The target was the archaeal transcription factor Pcc1: MGLSSEKEKLGIEFTFKLSLPSKRHAEIVYKAIKPETLTPPSYRSRASISMENTTITLKITATDFTSLRAAVNSFLKLLKVSKELIDNLKR

The starting binder was an antibody Fv, with its heavy (H:) and light (L:) chains each numbered sequentially: VH: EVQLVESGGGLVQPGGSLRLSCAASGFTYTRNLDHWVRQAPGKGLEWLGEIDLYNGNTDYADSVKGRFTISADTSKNTAYLQMNSLRAEDTAVYYCARPRYGEIWAGFSYWGQGTLVTVSS VL: DIQMTQSPSSLSASVGDRVTITCRASQDIFSFLAWYQQKPGKAPKLLIYSASSLQSGVPSRFSGSGSGTDFTLTISSLQPEDFATYYCQQVLDLPLTFGQGTKVEIK

Predicted starting complex, target first:
């Protein structure tokens, strides 16, 4: 078992946490993003999302930093859109 | 101990070319990013581009796209900035910089000392 | 592109003063912001990453705060070695961009 093989299997991981004003807001964001975690942007990245109370946790793994940045940026774009929709509902 | 050392700066005429080197030690080169940043005399910092040392993918600022090329030779632990079609406004100190391994959103923890490029007749 | 605007461009202060420098992003960058210190003739030095996390070896008088678009670097009690130029940088999206810098001078 080689070091290169083990590192590639484990990948590079990024964790992002976002706290929202309420459980309702967290559920809306979670449901908007969850489907996208099932179809990652490339074969070199994987994503998962979880929710605890008002906090969303997004975990992304990738084989290299370019792929990691691309995947993270894609999900952060979705987060921005989701937050904007929630803010508009407050009206 | 992690260290970055730039070299290759000097005086060059407008329209000329120059290749800068960034020698690295104390890094693992299998997965990291190398960035280039410049600073014109008396001015602020400008990001120029990056290379993913694992797969060779690059990205560039618009100001240098098409004229500058970033590359790496992992066997020599060295990244390069090839600068072509140089202009007076390219006169600056050029730095290479890197984040800590795995912390690409934590800014640049490692910087070289910089190398001066002067573009003048 | 994400533009970063620092304020003020320069300031004069005395040893012991509390110094505050601000940085505004043109769009939401969450907490993907770094602060650097640069002394004349030297490379920049990372002070703060992730908006508020102190880099190893940086004195505790330095602190960062903010998220979204508005960020602050604070030096709680200015020391002689803190006279330098300070830069913010967004590290969220390419091209990575720096603020214009804030020069802190001794009064």
């Amino acid at each position: 078992m080689g070091l290169s093989s083990e590192k590639e299997k484990l990948g590079i991981e990024f964790t992002f946490k976002l706290s929202l004003p309420s459980k309702r807001h967290a559920e809306i964001v979670y449901k908007a993003i969850k489907p996208e975690t099932l179809t990652p942007p490339s074969y070199r990245s994987r994503a998962s999302i979880s929710m605890e109370n008002t906090t969303i946790t997004l975990k992304i793994t990738a084989t290299d930093f370019t792929s990691l940045r691309a995947a993270v940026n894609s999900f952060l774009k979705l987060l921005k859109v989701s937050k904007e929709l929630i803010d508009n509902l407050k009206r | 101990e992690v260290q970055l050392v730039e070299s290759g700066g000097g005086l060059v005429q407008p329209g000329g070319s120059l290749r800068l080197s960034c020698a690295a030690s104390g890094f693992t080169y299998t997965r990291n990013l190398d960035h280039w940043v410049r600073q014109a005399p008396g001015k602020g910092l400008e990001w120029l581009g990056e290379i993913d040392l694992y797969n060779g993918n690059t990205d560039y600022a618009d100001s240098v796209k098409g004229r500058f090329t970033i590359s790496a030779d992992t066997s020599k632990n060295t990244a390069y900035l090839q600068m072509n079609s140089l202009r007076a406004e390219d006169t600056a100190v050029y730095y290479c910089a890197r984040p800590r391994y795995g912390e690409i959103w934590a800014g640049f923890s490692y910087w070289g000392q910089g190398t001066l490029v002067t573009v003048s007749s | 592109d994400i533009q970063m605007t620092q304020s003020p461009s320069s300031l004069s202060a005395s040893v012991g003063d509390r110094v505050t420098i601000t940085c505004r992003a043109s769009q939401d960058i969450f907490s993907f912001l770094a602060w650097y210190q640069q002394k004349p003739g030297k490379a920049p030095k990372l002070l703060i990453y992730s908006a508020s996390s102190l880099q190893s070896g940086v004195p505790s008088r330095f602190s960062g705060s903010g998220s979204g678009t508005d960020f602050t670097l604070t030096i709680s009690s200015l020391q002689p070695e803190d006279f330098a130029t300070y830069y913010c940088q967004q590290v969220l999206d390419l091209p990575l961009t720096f603020g214009q810098g804030t020069k802190v001078e001794i009064k």

Nothing was tested at the bench; all structures and effects on binding were model predictions.

## Variant 1

As for H:p.Asp52Asn with H:p.Trp105Leu, the binder ended up with far worse predicted binding. In the parent sequence, H:Trp105 of CDR-H3 lay against Phe14, Leu68, Arg69 and Val72 of the target (whose residues carry no prefix). H:Asp52 of CDR-H2 hydrogen-bonded to Thr66, despite the like charge of nearby Asp64. The variant could not be placed reliably. Leucine may have covered too little of the largely nonpolar patch, or asparagine may have accepted hydrogen bonds less well.

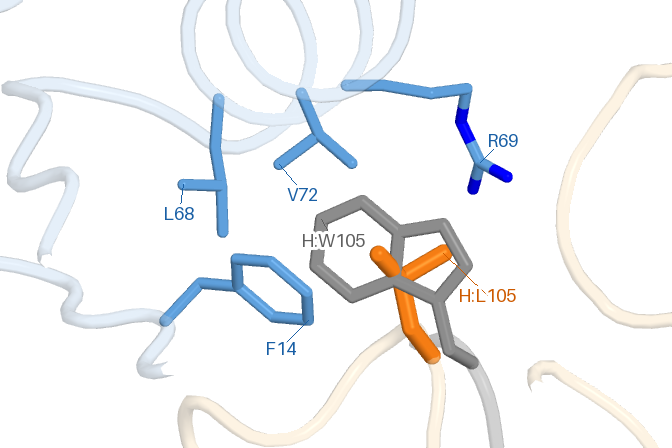
H:p.Trp105Leu beside Phe14, Leu68, Arg69 and Val72, with the old side chain gray, the new one orange and the target's residues blue. Each close-up shows one of several predicted models, with close polar atoms joined by dashes; only those that persist from model to model count as bonds in the text.

## Variant 2

Relative to the parent sequence, H:p.Arg31Trp with H:p.Trp105Asn made the predicted interaction far weaker. H:Arg31 of CDR-H1 had rested on Ile12 and hydrogen-bonded to the Thr63 backbone. No dependable complex emerged. Small, polar asparagine seemed a poor match for the hydrophobic surface under H:Trp105, although the bulky ring at H:31 may also have contributed.

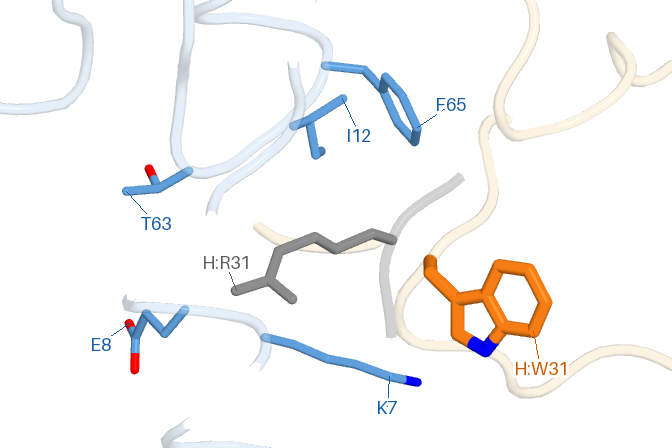
H:p.Arg31Trp overlaid on the parent pose, near Lys7, Glu8, Ile12, Thr63 and Phe65.

## Variant 3

The variant carrying H:p.Asn55Ser, L:p.Phe32Met and L:p.Leu92Met looked about equal to the parent sequence in predicted binding. In CDR-H2, H:Ser55 touched Asp64 without the hydrogen bond that asparagine had made. In CDR-L1, L:Met32 kept the phenylalanine's contacts with Phe14 and Leu76 but lost Phe16. In CDR-L3, L:Met92 settled against Leu76 and Lys80, which leucine had only grazed. Flexible, nonpolar methionine appeared tolerable here, perhaps with gains offsetting losses. The parent sequence was retained.

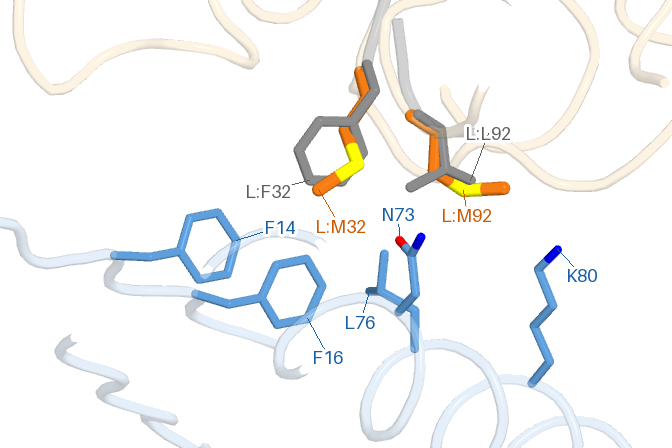
L:p.Phe32Met and L:p.Leu92Met with Phe14, Phe16, Asn73, Leu76 and Lys80.

## Variant 4

Under L:p.Phe30Thr and L:p.Leu96Trp, predicted affinity fell sharply. L:Phe30 of CDR-L1 had bridged Phe16 on a target strand and Leu76, Leu79 and Lys80 on a helix, while L:Leu96 of CDR-L3 had just reached Arg69. The binding mode became uncertain. Threonine was probably too short to span strand and helix, and tryptophan may have crowded the space near Arg69.

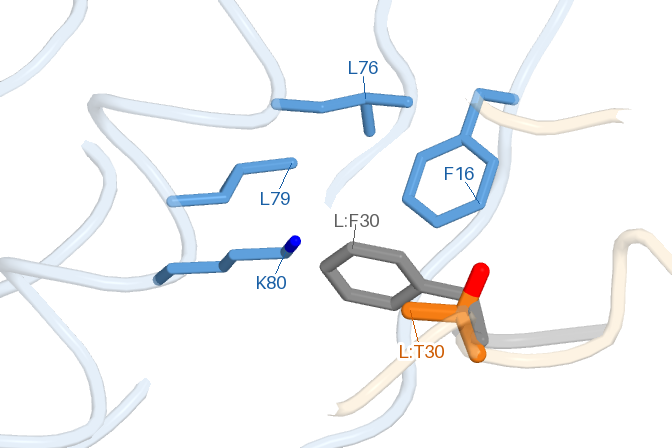
L:p.Phe30Thr overlaid on the parent pose, near Phe16, Leu76, Leu79 and Lys80.

## Variant 5

As for H:p.Trp105Phe with L:p.Asp28Tyr, the binder was predicted to bind far better. H:Phe105 kept Phe14, Arg69 and Val72 but gave up Leu68. In CDR-L1, L:Tyr28 preserved the backbone hydrogen bond to Lys80 and added packing against Lys80 and Lys83. Elsewhere, H:Asp52 gained contact with Phe65 and H:Tyr54 with Glu8 and Ile12, while H:Arg31 left Ile12 and Thr63.

Taken with the leucine and asparagine variants, this suggested that H:105 suited an aromatic ring, and that a smaller one sufficed. Tyrosine plausibly offered a flat face to the lysines' aliphatic stems. Neither edit could be credited alone, and both entered the parent sequence.

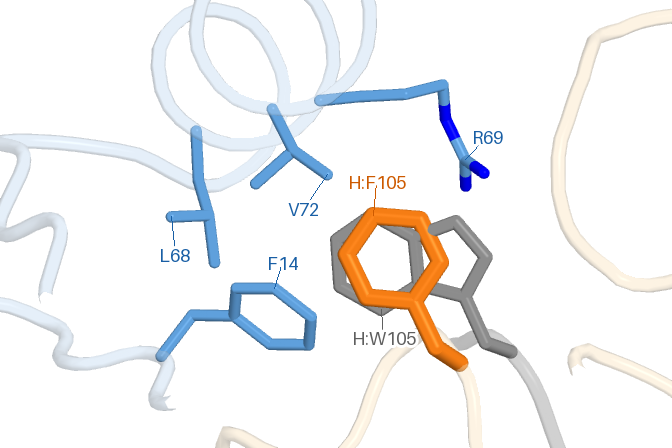
H:p.Trp105Phe with Phe14, Leu68, Arg69 and Val72.

## Variant 6

Relative to the new parent sequence, H:p.Tyr101Glu with L:p.Asp93Gly greatly weakened the modelled interaction. H:Tyr101 of CDR-H3 had lain against Phe65, and L:Asp93 of CDR-L3 had brushed Asn73; neither replacement held a lasting contact. H:Tyr54 also lost Glu8, Ile12 and Phe65, although H:Arg31 reached Leu10. Exchanging a ring for a carboxylate probably deprived Phe65 of nonpolar cover, and glycine may have loosened CDR-L3.

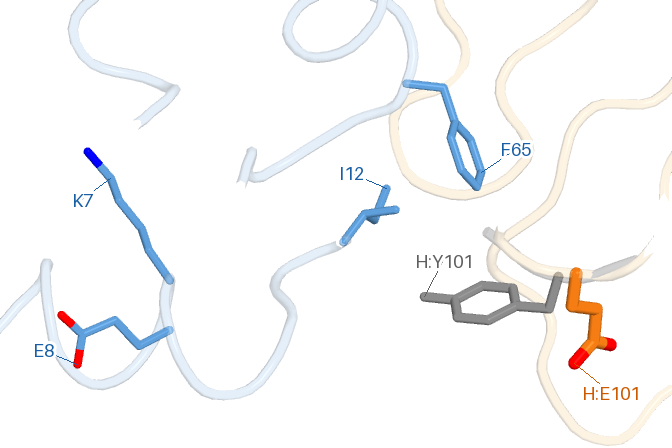
H:p.Tyr101Glu with Lys7, Glu8, Ile12 and Phe65.

## Variant 7

The H:p.Glu50Lys, L:p.Tyr28Met variant looked like a worse binder than the parent sequence in the prediction. H:Glu50 of CDR-H2 had formed a salt bridge with Arg69, whereas lysine found no stable partner. The Fv adopted a different pose, with L:Met28 against Pro41 instead of Lys80 and Lys83. Reversing the charge opposite Arg69 may have disfavored the original site, as may the loss of the tyrosine ring.

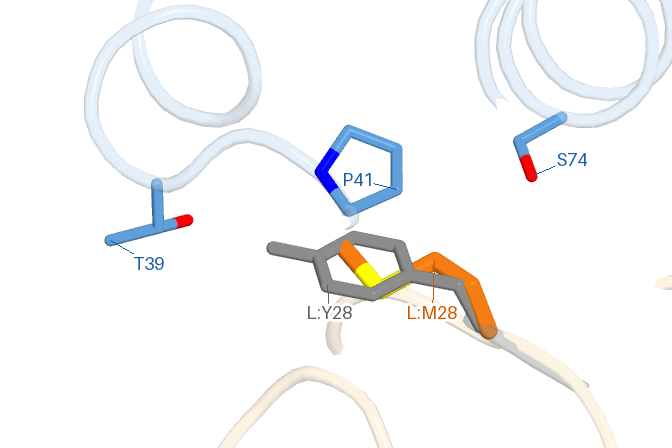
L:p.Tyr28Met with Thr39, Pro41 and Ser74, the earlier binder overlaid on the variant's pose.

## Variant 8

Under H:p.Asp52Asn and L:p.Val91Glu, computed affinity dropped steeply. H:Asp52 had hydrogen-bonded to the Phe65 and Thr66 backbone and to the Thr66 side chain, and L:Val91 of CDR-L3 had lightly touched Arg69. No credible pose was obtained, even though asparagine removed the like charge beside Asp64 and glutamate offered Arg69 an opposite one. A carboxylate at H:52 may have mattered more for capping the start of the helix, where backbone amides seek acceptors. Burying a charge at L:91 could also have been costly.

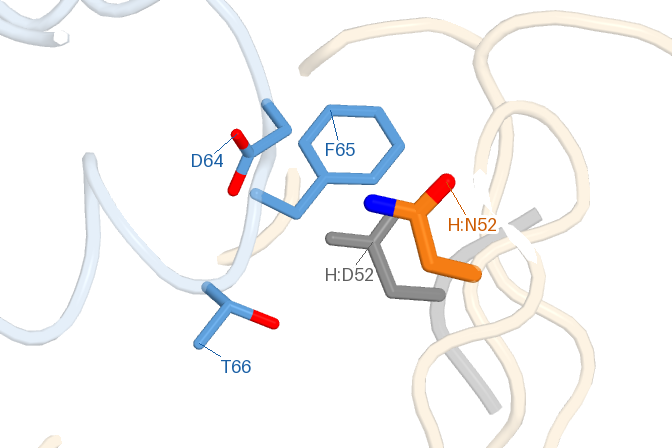
H:p.Asp52Asn with Asp64, Phe65 and Thr66.

## Variant 9

As for H:p.Tyr29Ser with H:p.Leu33Phe, both in CDR-H1, the binder ended up binding worse in the model. Serine lost the tyrosine's contact with Lys7, while H:Phe33 kept Phe65 and added Arg69. H:Arg31 regained its bond to the Thr63 backbone, but H:Asp52 no longer packed against Phe65, nor H:Tyr54 against Glu8 and Ile12. The larger ring may have displaced its neighbors, or the missing tyrosine may have unsettled the loop.

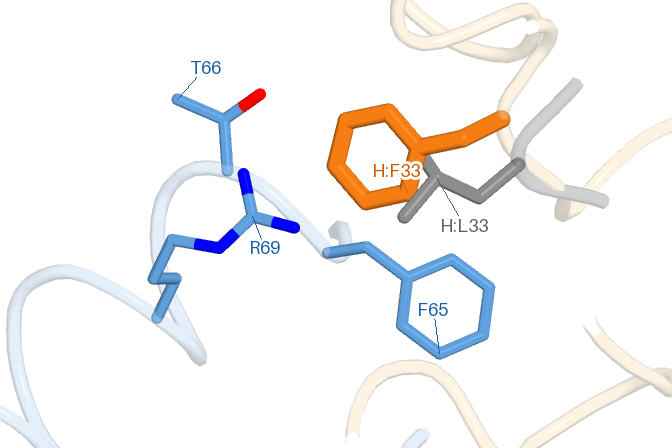
H:p.Leu33Phe with Phe65, Thr66 and Arg69.

## Variant 10

Relative to the parent sequence, L:p.Tyr28Arg with L:p.Phe30Ser made the predicted interaction much weaker. The two rings had together covered Phe16, Leu76, Leu79, Lys80 and Lys83, and without them the Fv had no well-defined position. Arginine would have brought positive charge toward the lysines, and serine, like threonine before it, presumably left the hydrophobic patch unfilled.

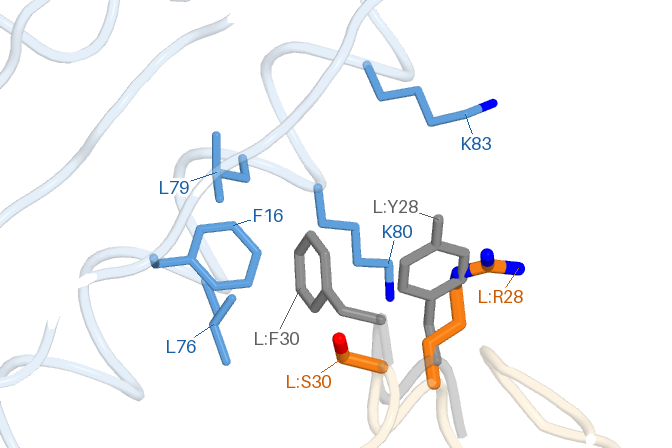
L:p.Phe30Ser and L:p.Tyr28Arg with Phe16, Leu76, Leu79, Lys80 and Lys83.

## Variant 11

The variant with H:p.Thr30Trp, H:p.Asp52Ile and H:p.Ile104Glu looked like a far worse binder in the prediction. H:Thr30 of CDR-H1 had only skimmed Glu8, but H:Ile104 of CDR-H3 had nestled against Phe65, Leu68 and Arg69. The model could not settle on a complex. Isoleucine at H:52 could not make the aspartate's side-chain hydrogen bonds, and glutamate at H:104 would have faced mostly nonpolar neighbors; either might have explained the loss.

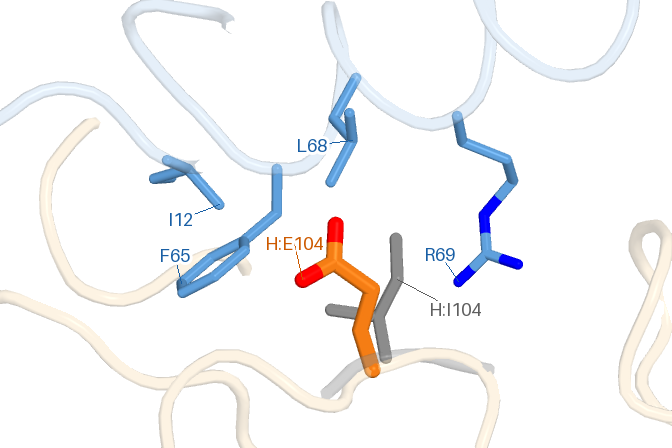
H:p.Ile104Glu overlaid on the parent pose, near Ile12, Phe65, Leu68 and Arg69.

## Variant 12

Under H:p.Thr28Glu, H:p.Thr30Gln and L:p.Phe32Trp, predicted affinity went down markedly. The CDR-H1 threonines had made marginal contacts with Ser5 and Glu8, and their replacements made none that persisted. L:Trp32 kept Phe14 and Phe16 but lost Leu76. The contacts of H:Tyr54 with Glu8 and H:Phe105 with Arg69 also disappeared, as did the backbone bond from L:Tyr28 to Lys80. Since methionine had been tolerated at L:32, tryptophan may have been too bulky, shifting the Fv.

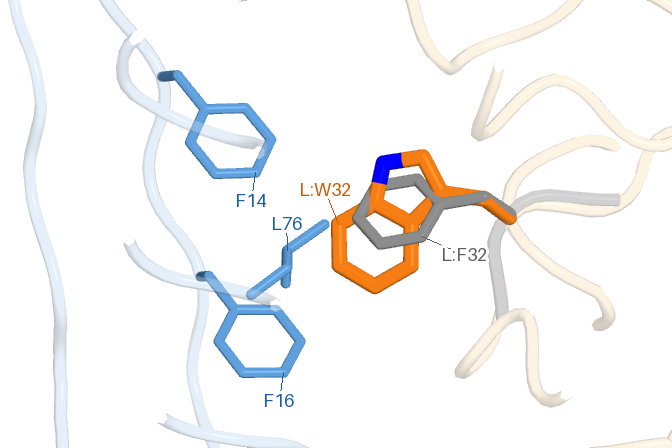
L:p.Phe32Trp with Phe14, Phe16 and Leu76.

## Variant 13

As for L:p.Phe30Trp with L:p.Leu94Tyr, the binder ended up with better predicted binding. L:Trp30 kept Phe16, Leu76, Leu79 and Lys80 and extended to Leu18. In CDR-L3, L:Tyr94 lay against Arg69 as leucine had, and also hydrogen-bonded to it. The backbones of H:Ile104 and L:Val91 gained bonds to Arg69, and L:Leu92 closed on Asn73. Against this, H:Tyr54 lost Glu8, and L:Tyr28 lost both Lys83 and its backbone bond to Lys80.

The patch at L:30 apparently had room for a larger ring, and tyrosine could serve both the stem and the polar tip of Arg69. Their separate contributions were unresolved, and both edits were carried forward.

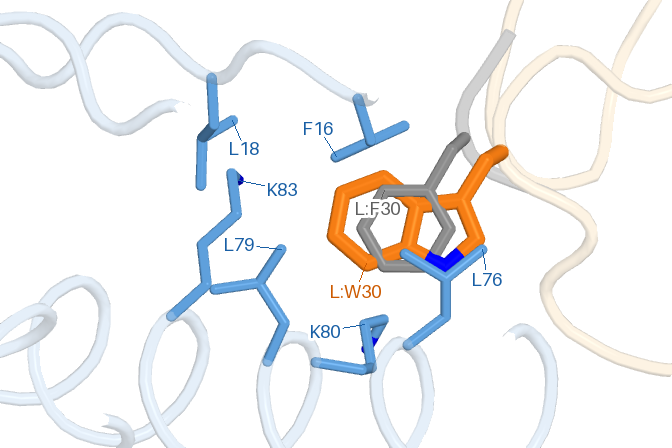
L:p.Phe30Trp with Phe16, Leu18, Leu76, Leu79, Lys80 and Lys83.

## Variant 14

Relative to the updated parent sequence, H:p.Leu33Glu with L:p.Phe32Asn left the computed interaction far weaker. H:Leu33 had covered Phe65, and L:Phe32 had covered Phe14, Phe16 and Leu76. No trustworthy arrangement was found. Both edits set polar groups against hydrophobic side chains, where they would probably have shed water without finding new partners.

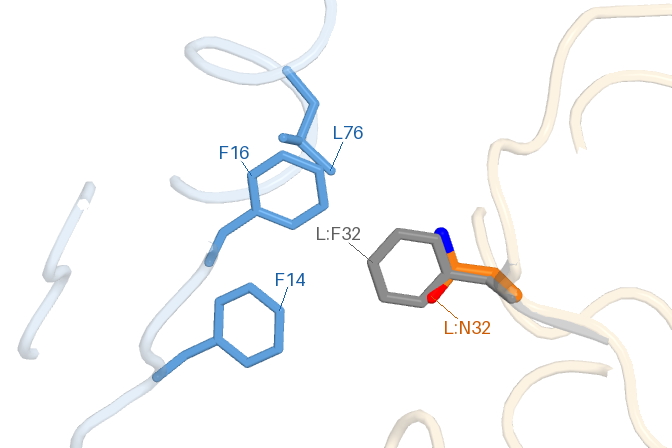
L:p.Phe32Asn overlaid on the parent pose, near Phe14, Phe16 and Leu76.

## Variant 15

The H:p.Leu33Trp, L:p.Leu92Tyr variant was predicted to be a much poorer binder than the parent sequence. H:Leu33 had adjoined Phe65, while L:Leu92 had touched Asn73 and bonded through its backbone to Arg69 and Asn73. The variant's placement was unreliable. Rigid rings may have overfilled these sites, consistent with the earlier results for phenylalanine at H:33 and flexible methionine at L:92.

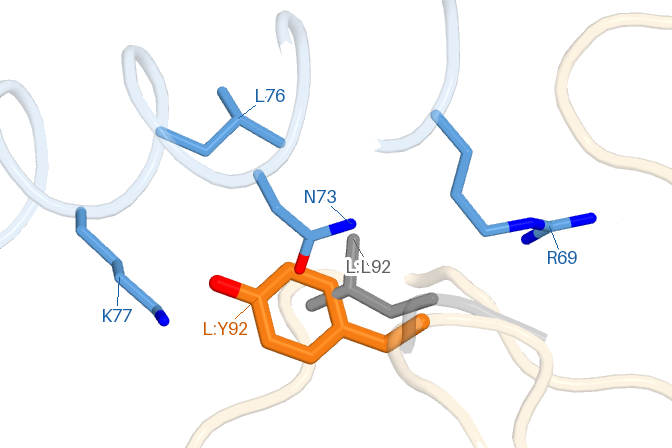
L:p.Leu92Tyr overlaid on the parent pose, near Arg69, Asn73, Leu76 and Lys77.

## Variant 16

Under H:p.Leu33Gly and H:p.Tyr54Ser, modelled affinity declined greatly, and no convincing pose remained. H:Tyr54 of CDR-H2 had by then only grazed Thr63 and Asp64, whereas H:Leu33 had still packed against Phe65. Glycine may have left a cavity there. With larger and charged replacements also faring poorly, H:33 seemed to prefer a medium nonpolar side chain, although it was never changed alone.

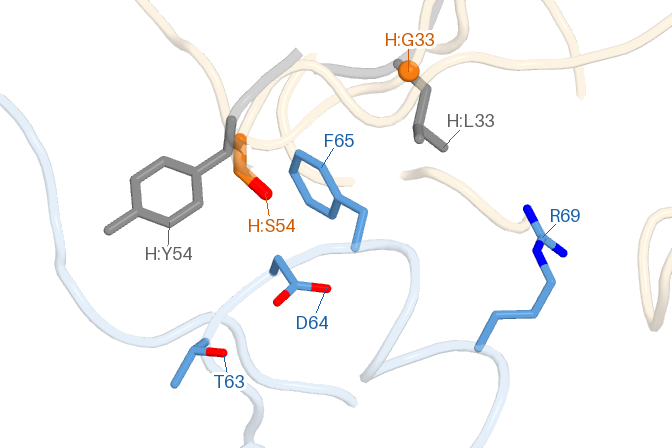
H:p.Tyr54Ser and H:p.Leu33Gly overlaid on the parent pose, near Thr63, Asp64, Phe65 and Arg69.

## Variant 17

As for H:p.Asp34Asn, H:p.Tyr54Leu and H:p.Asn57Lys together, the binder was predicted to bind better. H:Leu54 fitted against Ile12, Asp64 and Phe65, replacing the tyrosine's glancing contacts. H:Lys57 of CDR-H2 lay along Thr66, which asparagine had scarcely reached, and H:Tyr101 gained Ile12. A compact hydrophobic residue plausibly suited the corner at Ile12 and Phe65, and lysine offered greater reach. H:34 of CDR-H1 had no lasting contact before or after, so contacts did not explain any effect it had. All three edits joined the parent sequence.

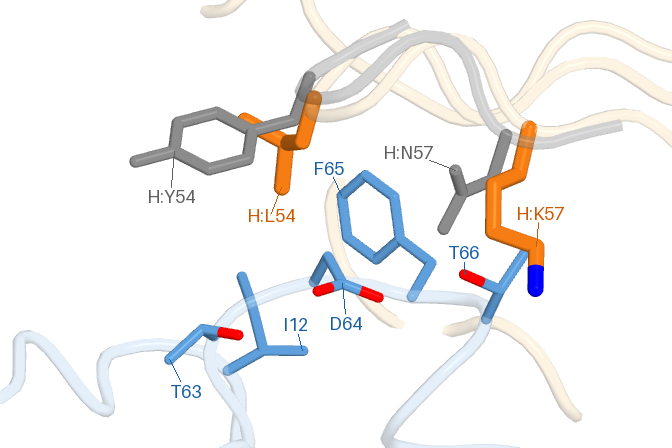
H:p.Tyr54Leu and H:p.Asn57Lys with Ile12, Thr63, Asp64, Phe65 and Thr66.

## Variant 18

Relative to that parent sequence, H:p.Asp52Leu with L:p.Tyr28His made the predicted interaction far weaker. H:Leu52 merely touched Asp64, without the hydrogen bonds to Phe65 and Thr66, and neighboring H:Leu54 lost Ile12, Asp64 and Phe65. L:His28 met Lys80 as tyrosine had, and L:Asp93 gained a hydrogen bond to Asn73. The losses clustered in CDR-H2, suggesting that the aspartate had anchored this loop, although histidine could have shared responsibility.

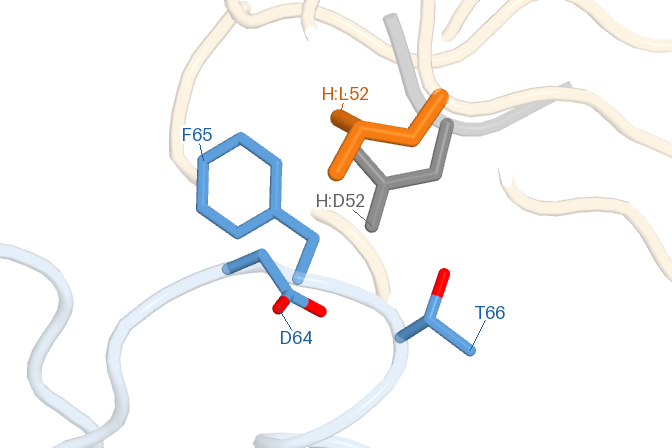
H:p.Asp52Leu with Asp64, Phe65 and Thr66.

## Final design

Variant 17 was the best overall, with a confidently modelled interface and far better predicted binding than the starting Fv. It carried H:p.Asp34Asn, H:p.Tyr54Leu, H:p.Asn57Lys, H:p.Trp105Phe, L:p.Asp28Tyr, L:p.Phe30Trp and L:p.Leu94Tyr.

Its sequence was: VH: EVQLVESGGGLVQPGGSLRLSCAASGFTYTRNLNHWVRQAPGKGLEWLGEIDLLNGKTDYADSVKGRFTISADTSKNTAYLQMNSLRAEDTAVYYCARPRYGEIFAGFSYWGQGTLVTVSS VL: DIQMTQSPSSLSASVGDRVTITCRASQYIWSFLAWYQQKPGKAPKLLIYSASSLQSGVPSRFSGSGSGTDFTLTISSLQPEDFATYYCQQVLDYPLTFGQGTKVEIK

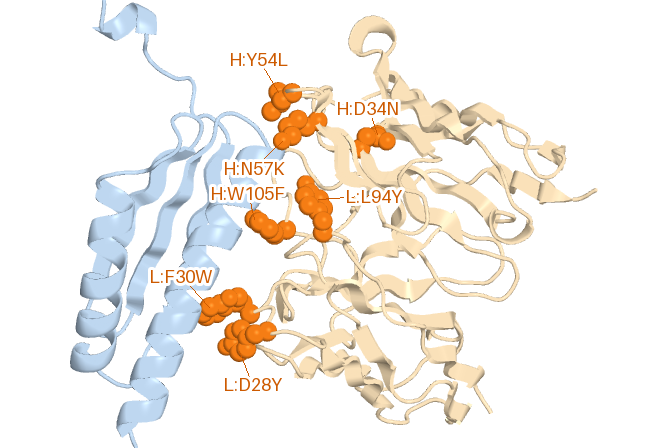
The whole final complex, with the target pale blue, the binder pale orange and side chains that differ from the start as orange spheres.

## What the predictions favored

Because edits always came in groups, these preferences were inferred. The predictions favored aromatic cover for the hydrophobic face formed by the target's strands and helix: phenylalanine at H:105 against Phe14 and Val72, phenylalanine (or possibly methionine) at L:32 against Phe14 and Leu76, and tryptophan at L:30 across Phe16, Leu18, Leu76 and Leu79. Around Phe65 they favored leucines at H:33 and H:54, isoleucine at H:104 and tyrosine at H:101.

Among the contacts with polar residues, they favored aspartate at H:52 for hydrogen bonding to the start of the helix, with lysine at H:57 beside Thr66. Arg69 was served by tyrosine at L:94 and by backbone bonds from both CDR3 loops, and Lys80 by tyrosine at L:28.

The predictions disfavored every tested replacement of H:Asp52, small or polar residues at the hydrophobic positions, and larger rings at H:33, L:32, L:92 and L:96. Positive charge at H:50 or L:28, facing the target's arginine and lysines, also accompanied weaker predicted binding.